# Shaping a minibinder against ribosomal silencing factor RsfS

The starting design is a 68-residue minibinder that lays two helices against its target, the bacterial ribosomal silencing factor RsfS. All structures and effects on binding described here are computed, not measured.

Target sequence: MRGERLAKKIALIANEKKAHDILVLDLRGLTSFTDYFVICSGMSDRQVEAIVNAISTELKERGCPPLGKEGEESGHWVLVDYGDVVAHVFHYEEREFYHLERLWVDAKRVEVEEISAIEKAS

Starting binder sequence: MKKVTKKELKEFLEYQIAVADALLLILNYVAKRDKKEGLGGKKYKKKEEEAIEKFNKAFEREYKKLVN

Structure prediction before any mutation:
Amino acid sequence: MRGERLAKKIALIANEKKAHDILVLDLRGLTSFTDYFVICSGMSDRQVEAIVNAISTELKERGCPPLGKEGEESGHWVLVDYGDVVAHVFHYEEREFYHLERLWVDAKRVEVEEISAIEKAS
Amino acid sequence: MKKVTKKELKEFLEYQIAVADALLLILNYVAKRDKKEGLGGKKYKKKEEEAIEKFNKAFEREYKKLVN
Repeated sequence: MRGERLAKKIALIANEKKAHDILVLDLRGLTSFTDYFVICSGMSDRQVEAIVNAISTELKERGCPPLGKEGEESGHWVLVDYGDVVAHVFHYEEREFYHLERLWVDAKRVEVEEISAIEKAS
Repeated sequence: MKKVTKKELKEFLEYQIAVADALLLILNYVAKRDKKEGLGGKKYKKKEEEAIEKFNKAFEREYKKLVN
């Protein structure tokens, strides 16, 4: 599982853990760091940990372990690297402070219909 | 040229700090990953240059908003 499909799967796992403000950014042609970002927020350190663990565990069970992780010790911004997709799980205060997506304001936002439908119903 | 309020200046400076911190965290992780792949030196320098350019563009964009 790679690319946009992997990014969407990460977003869906985060959504199952009630992550907030889930974004999928298509960075192809805009940076050499990776192809996609998945950015989301948790409302507490515990929720950030739960989201990261869910992503890591479910993808590992599907044969897709991460290449690396950063920031788990602080619990405020956790980066999970899958190569062509990087997930960013923030505590909501750090999400607001960094507002990471504004560094790539020109990136295409990938629509995840299952998340869009749920957010509209709320 | 408009007068810059204390609040506007503080928000501008906090934004620059946030941008620098975000780019450094990403660069530090990428450096570790690229070193493992055996192309760290040359590949990292290009990524460092990209991050600096992104910081400079963000700074100039926000500075223009601040003084206009």

Binder helix 1 covers hydrophobic target residues, including Trp77, Leu79, Tyr98 and Leu103, and forms salt bridges with the target's Glu70 and Asp81. Helix 2 meets the target's Thr31–Phe33 loop, Leu103 and Trp104.

Each candidate carries one binder mutation and is compared with the baseline, the best design so far.

## p.Tyr15Phe

Problem: Does removing the hydroxyl from Tyr15, in helix 1, matter?

Solution: Affinity is expected to stay about the same. Either ring rests against target Arg102, so that contact does not appear to need the hydroxyl.

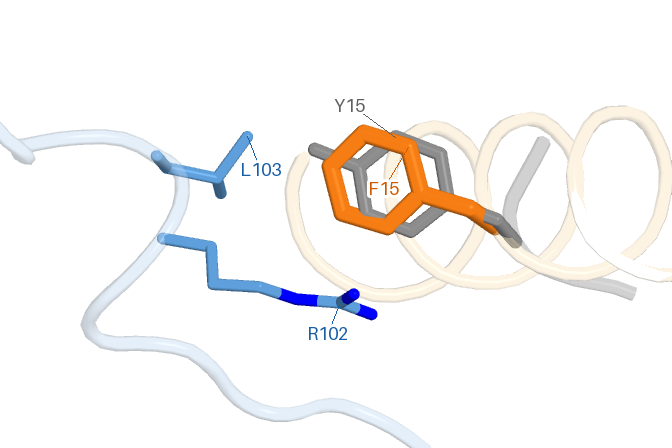
The p.Tyr15Phe site, with the old side chain in gray, the new one in orange, and target Arg102 and Leu103 in blue. Each close-up shows one of several predicted models, with close polar atoms joined by dashes; the discussion ignores those that don't recur across predictions.

## p.Glu50Ser

Problem: What follows when Glu50, in helix 2, shortens to serine?

Solution: The mutation is expected to reduce affinity. Glutamate hydrogen-bonds to target Thr31 and Ser32, including the Ser32 backbone. Serine may be too short to do so, though this candidate yields no reliable structure to check.

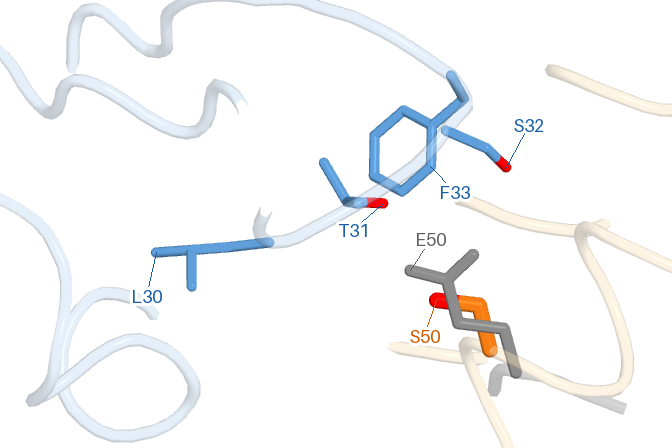
Mutation p.Glu50Ser beside target Thr31, Ser32 and Phe33.

## p.Glu50Val

Problem: How does a nonpolar valine fare at the same position?

Solution: It too is expected to reduce affinity. Its placement is uncertain, but a valine side chain cannot form glutamate's hydrogen bonds to the target loop, which plausibly explains the loss.

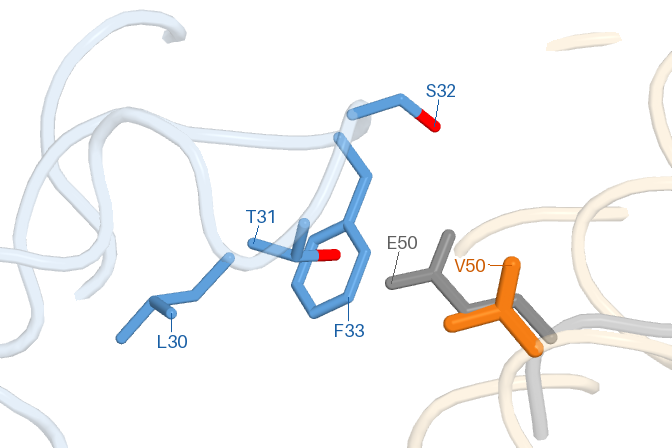
Mutation p.Glu50Val with target residues Leu30 through Phe33.

## p.Val19Leu

Problem: What does enlarging Val19, in helix 1, to leucine do?

Solution: Little change in affinity is expected. Both side chains touch target Leu103, although binder Lys54 loses its hydrogen bond to that residue's backbone. The starting design remains the baseline.

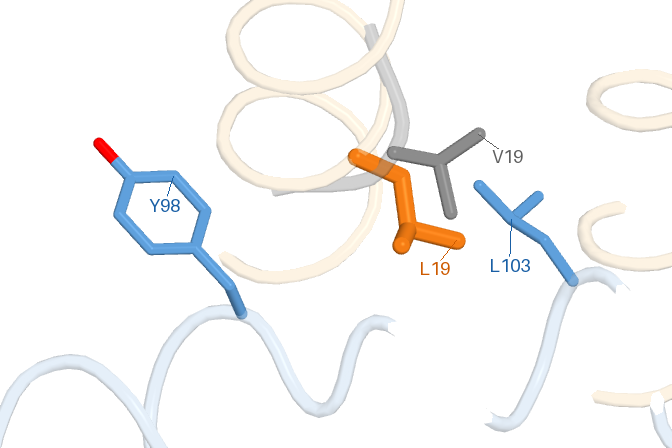
Mutation p.Val19Leu near target Tyr98 and Leu103.

## p.Leu25Phe

Problem: What happens when an aromatic ring replaces Leu25 in helix 1?

Solution: This is expected to enhance affinity, and Phe25 joins the baseline. Leucine contacts target Trp77, whereas phenylalanine also reaches Glu70 and Leu79. The broad ring probably covers more of the surface formed by these strands.

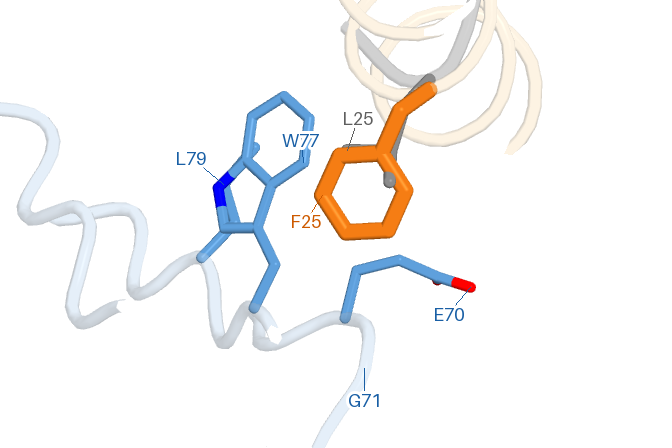
Mutation p.Leu25Phe among target Glu70, Gly71, Trp77 and Leu79.

## p.Tyr15Phe alongside Phe25

Problem: Does phenylalanine at position 15 behave differently in this baseline?

Solution: Predicted affinity again holds steady. The contact with target Arg102 survives the exchange, and Tyr15 stays.

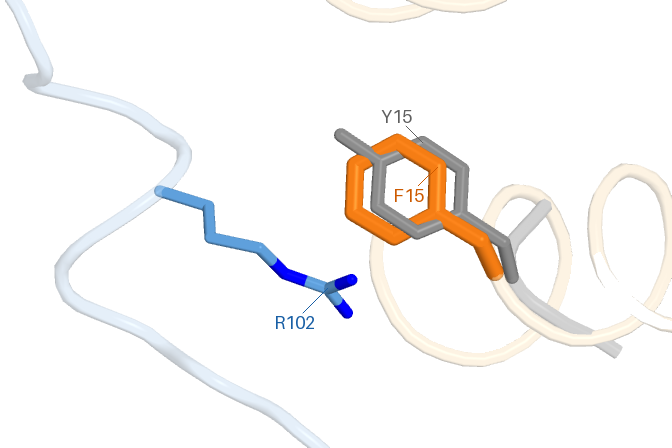
Mutation p.Tyr15Phe next to target Arg102.

## p.Glu50Ser alongside Phe25

Problem: With Phe25 present, what is the effect of serine at position 50?

Solution: It is still expected to reduce affinity. The hydrogen bonds to target Thr31 and Ser32 vanish, and serine finds no lasting partner. Binder Val30 gains contact with target Phe33, apparently too little to compensate.

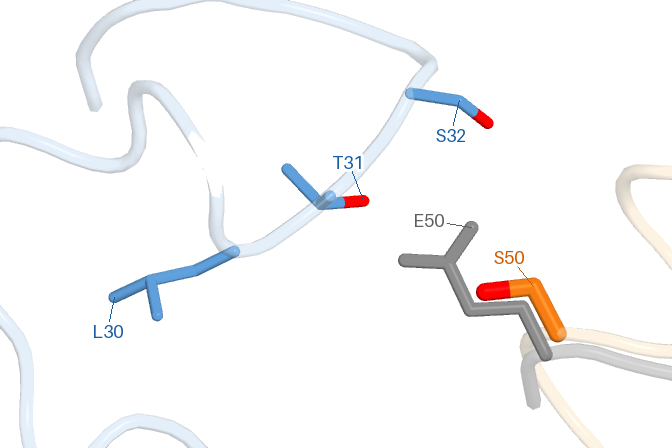
Mutation p.Glu50Ser with target Leu30, Thr31 and Ser32.

## p.Glu14Lys

Problem: What comes of reversing the charge at Glu14 in helix 1?

Solution: Affinity is expected to be essentially unchanged. Glutamate only grazes target Phe97, while lysine lies against it, but the closer contact brings no clear benefit and is not kept.

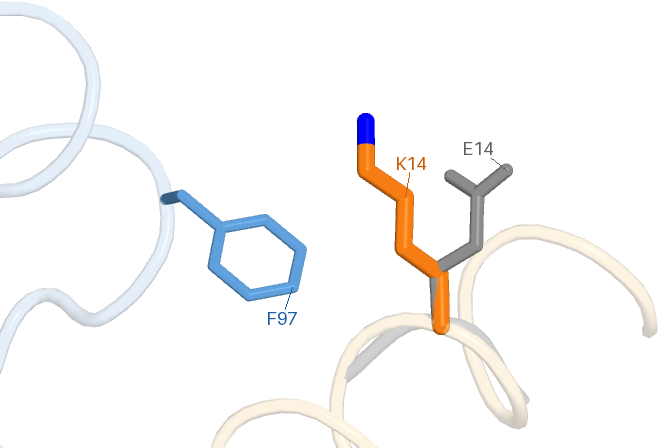
Mutation p.Glu14Lys beside target Phe97.

## p.Tyr29Lys

Problem: How does the binder respond when Tyr29, in helix 1, becomes a positively charged lysine?

Solution: Reduced affinity is expected. Tyrosine spans target Gly68, Lys69, Glu70, Leu79 and Asp81, and hydrogen-bonds to Asp81. Lysine keeps only Glu70 and Leu79. Its new salt bridge with Glu70 seems not to repay the lost coverage.

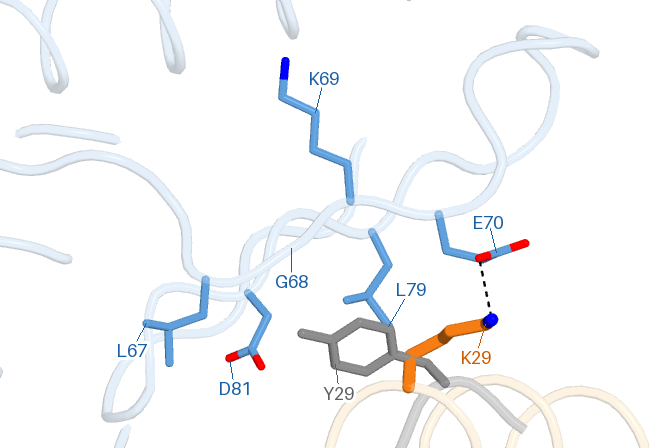
Mutation p.Tyr29Lys with target Gly68, Glu70, Leu79 and Asp81.

## p.Lys54Ile

Problem: What results from exchanging Lys54, in helix 2, for isoleucine?

Solution: The exchange is expected to enhance affinity and is carried forward. Both residues contact target Leu103 and Trp104. Lysine's hydrogen bond to the Leu103 backbone goes, as does the contact of binder Ile26 with target Phe33. A likely reason for the gain is that this hydrophobic patch prefers an uncharged neighbor.

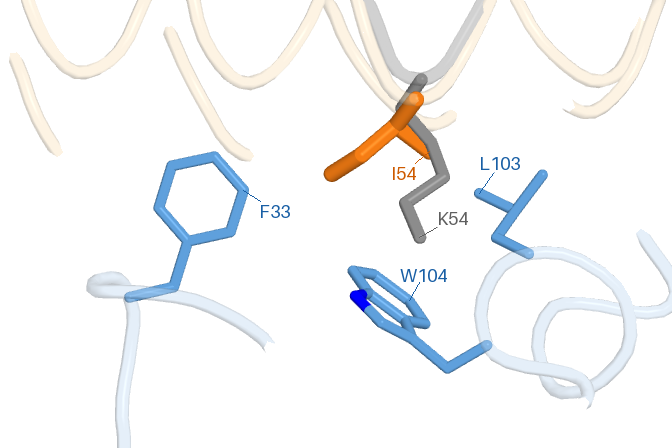
Mutation p.Lys54Ile near target Phe33, Leu103 and Trp104.

## p.Tyr29Phe

Problem: What if Tyr29 keeps its ring but loses its hydroxyl?

Solution: This is expected to reduce affinity. The ring touches the same target residues, but the hydrogen bond to Asp81 disappears. Binder Ile26 also leaves target Trp77 and His88, while it and binder Ile54 pick up target Phe33. The missing bond, the rearrangement or both may be responsible.

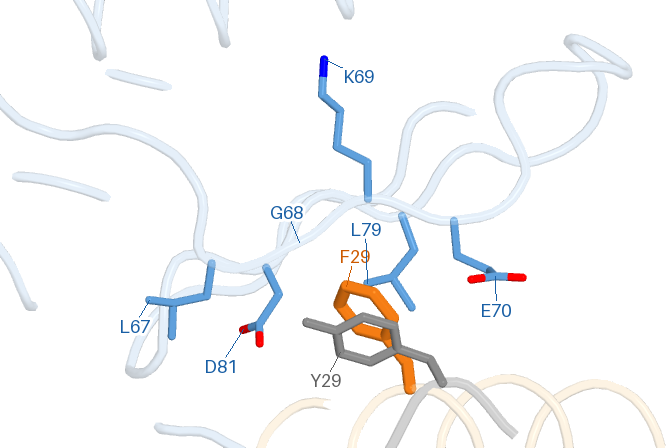
Mutation p.Tyr29Phe among target Gly68, Lys69, Glu70, Leu79 and Asp81.

## p.Tyr29Leu

Problem: How does leucine compare with tyrosine at position 29?

Solution: Similar affinity is expected, so Tyr29 stays. Leucine gives up target Gly68, Lys69 and the Asp81 hydrogen bond, yet still touches Glu70, Leu79 and Asp81 and adds Val86. Binder Val30 and Lys32 gain contacts with target Phe33 and Glu70, respectively. Different packing can apparently offset the lost bond.

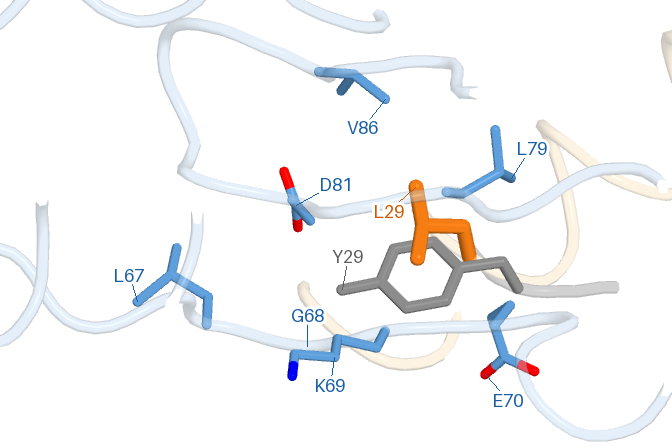
Mutation p.Tyr29Leu with target Glu70, Leu79, Asp81 and Val86.

## p.Ala51Val

Problem: Does a bulkier valine in place of Ala51, in helix 2, make a difference?

Solution: Predicted affinity hardly moves, and alanine is retained. Valine firms up a marginal contact with target Phe33, which binder Ile26 also regains, while binder Tyr29 loses touch with target Lys69.

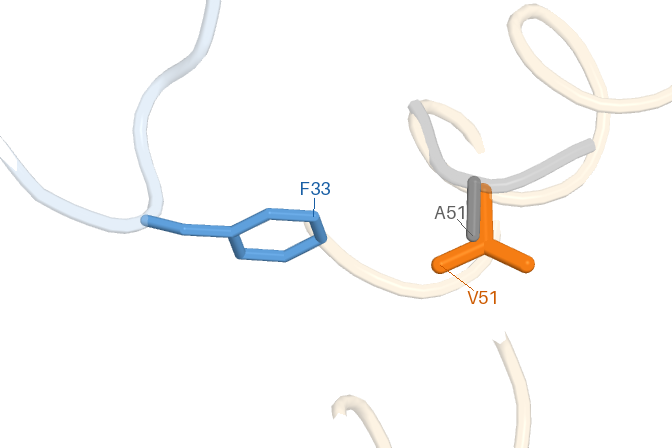
Mutation p.Ala51Val next to target Phe33.

## p.Phe25Tyr

Problem: What does adding a hydroxyl to Phe25 do?

Solution: It is expected to leave affinity much as it is, and Phe25 remains. Tyrosine hydrogen-bonds to the backbones of target Glu70 and Trp77 but no longer touches Leu79, and binder Ile26 regains target Phe33. The gains and the loss may cancel.

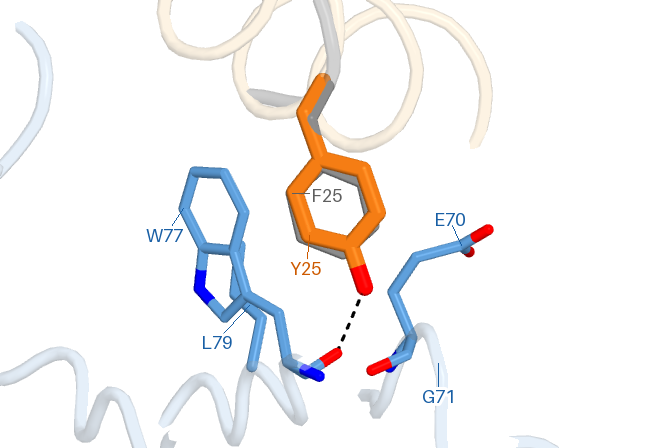
Mutation p.Phe25Tyr among target Glu70, Gly71, Trp77 and Leu79.

## p.Asn28Gly

Problem: What happens when Asn28, in helix 1, loses its side chain?

Solution: No appreciable shift in affinity is expected. Asparagine merely brushes target Glu70 and glycine makes no stable contact, so there seems little to lose. The baseline stands.

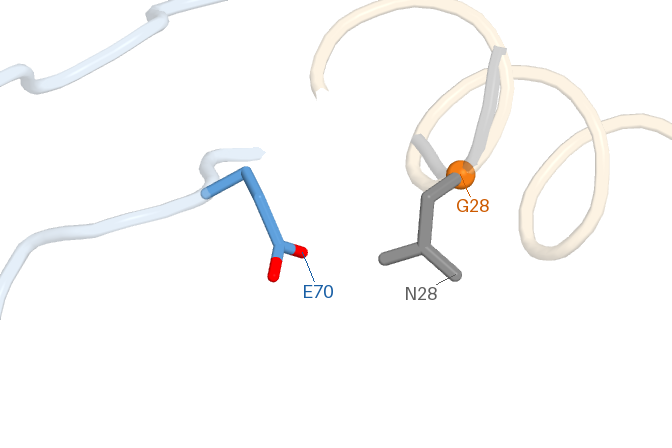
Mutation p.Asn28Gly near target Glu70.

## p.Lys36Thr

Problem: How does threonine fare in place of Lys36 in helix 1?

Solution: The expected effect on affinity is neutral, and Lys36 stays. Neither residue engages the target consistently. Elsewhere, binder Asn28 and Lys47 gain hydrogen bonds to target Glu70 and Ser32, respectively, while binder Ile26 parts from target His88.

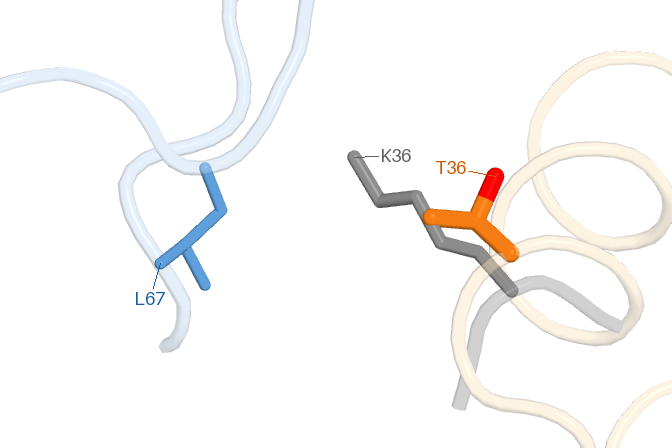
Mutation p.Lys36Thr shown with target Leu67.

## p.Ala58Thr

Problem: What follows when Ala58, in helix 2, grows to threonine?

Solution: Enhanced affinity is expected, making this candidate the baseline. Threonine settles against target Leu103, which alanine scarcely reaches. Binder Tyr15 also gains contact with target His99 and hydrogen bonds to the backbones of Tyr98 and His99. Either the snugger fit or these indirect changes could contribute.

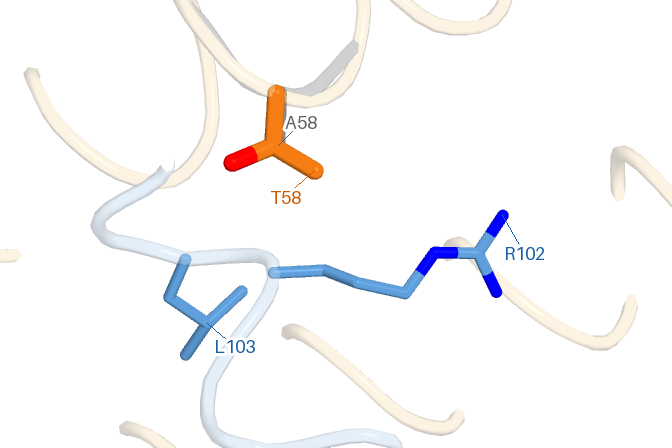
Mutation p.Ala58Thr beside target Arg102 and Leu103.

## p.Lys47Val

Problem: What is the effect of replacing Lys47, in helix 2, with valine?

Solution: Valine is expected to enhance affinity and enters the baseline. Like lysine, it touches target Phe33, but now binder Tyr29 and Val30 do too, and binder Arg33 hydrogen-bonds to the Phe33 backbone. A compact nonpolar residue may let the helices close around this ring. The gain comes although binder Tyr15 loses its hydrogen bonds to the target backbone and binder Arg61 leaves target Val105.

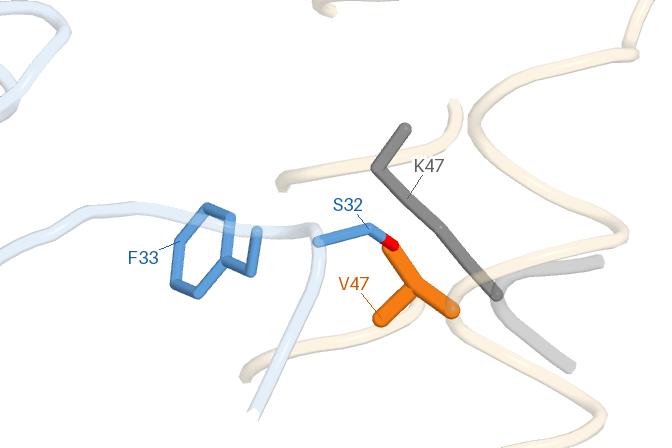
Mutation p.Lys47Val next to target Ser32 and Phe33.

## p.Val47Leu

Problem: How does the longer leucine compare with valine at position 47?

Solution: Affinity is expected to be comparable, so Val47 stays. Leucine maintains the contact with target Phe33. Binder Arg33 loses its packing and hydrogen bond there, while binder Asp21 gains a hydrogen bond to target Tyr98, perhaps an even trade.

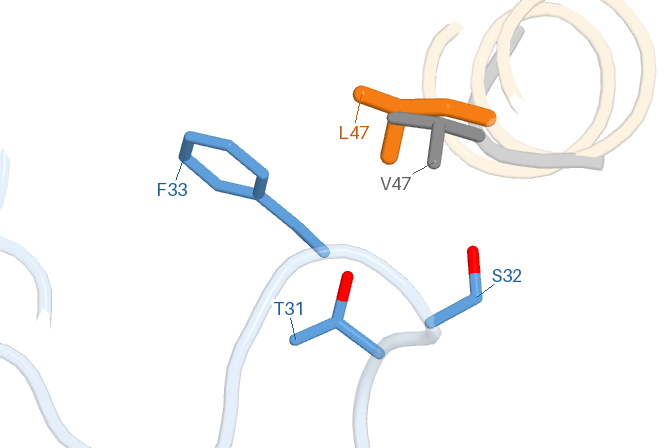
Mutation p.Val47Leu with target Thr31, Ser32 and Phe33.

## p.Leu25Phe/p.Lys47Val/p.Lys54Ile/p.Ala58Thr

The best design combines these four mutations. Together they are expected to enhance affinity greatly over the start, and the interface is predicted with confidence.

Final binder sequence: MKKVTKKELKEFLEYQIAVADALLFILNYVAKRDKKEGLGGKKYKKVEEEAIEIFNKTFEREYKKLVN

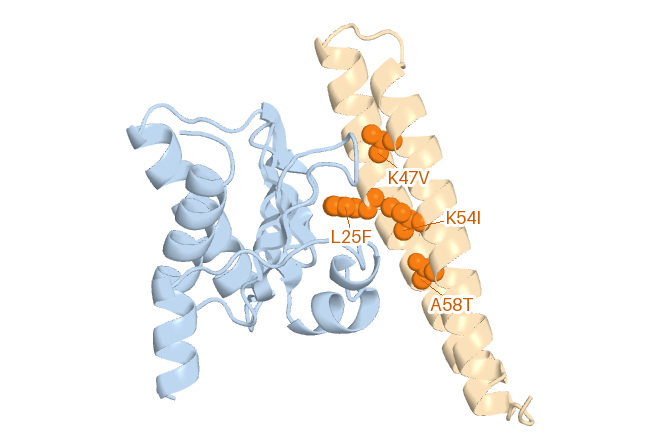
The whole final complex, with the target in pale blue, the binder in pale orange and the side chains that differ from the start as orange spheres.

## What RsfS wants from a binder

Along binder helix 1, the predictions favor broad coverage of the target's strands. Position 25 suits an aromatic ring, phenylalanine or tyrosine, over target Trp77. Position 29 suits a tyrosine that hydrogen-bonds to target Asp81, with leucine a comparable alternative. Binder Ala18, Val19, Ala22, Leu23, Ile26 and Val30 complete the nonpolar face, and Lys32 and Arg33 pair with target Glu70 and Asp81, though of these binder positions only 19 is varied.

Along helix 2, the predictions favor valine or leucine at 47 against target Phe33, isoleucine at 54 against target Leu103 and Trp104, and threonine at 58 beside Leu103. Position 50 does best as glutamate, which reaches the polar groups of target Thr31 and Ser32.

The predictions argue against serine or valine at binder position 50, lysine or phenylalanine at 29, and lysine at the hydrophobic sites facing 47 and 54. They show little preference among the residues tried at 14, 15, 19, 28, 36 and 51, so an added contact alone is no assurance of higher predicted affinity.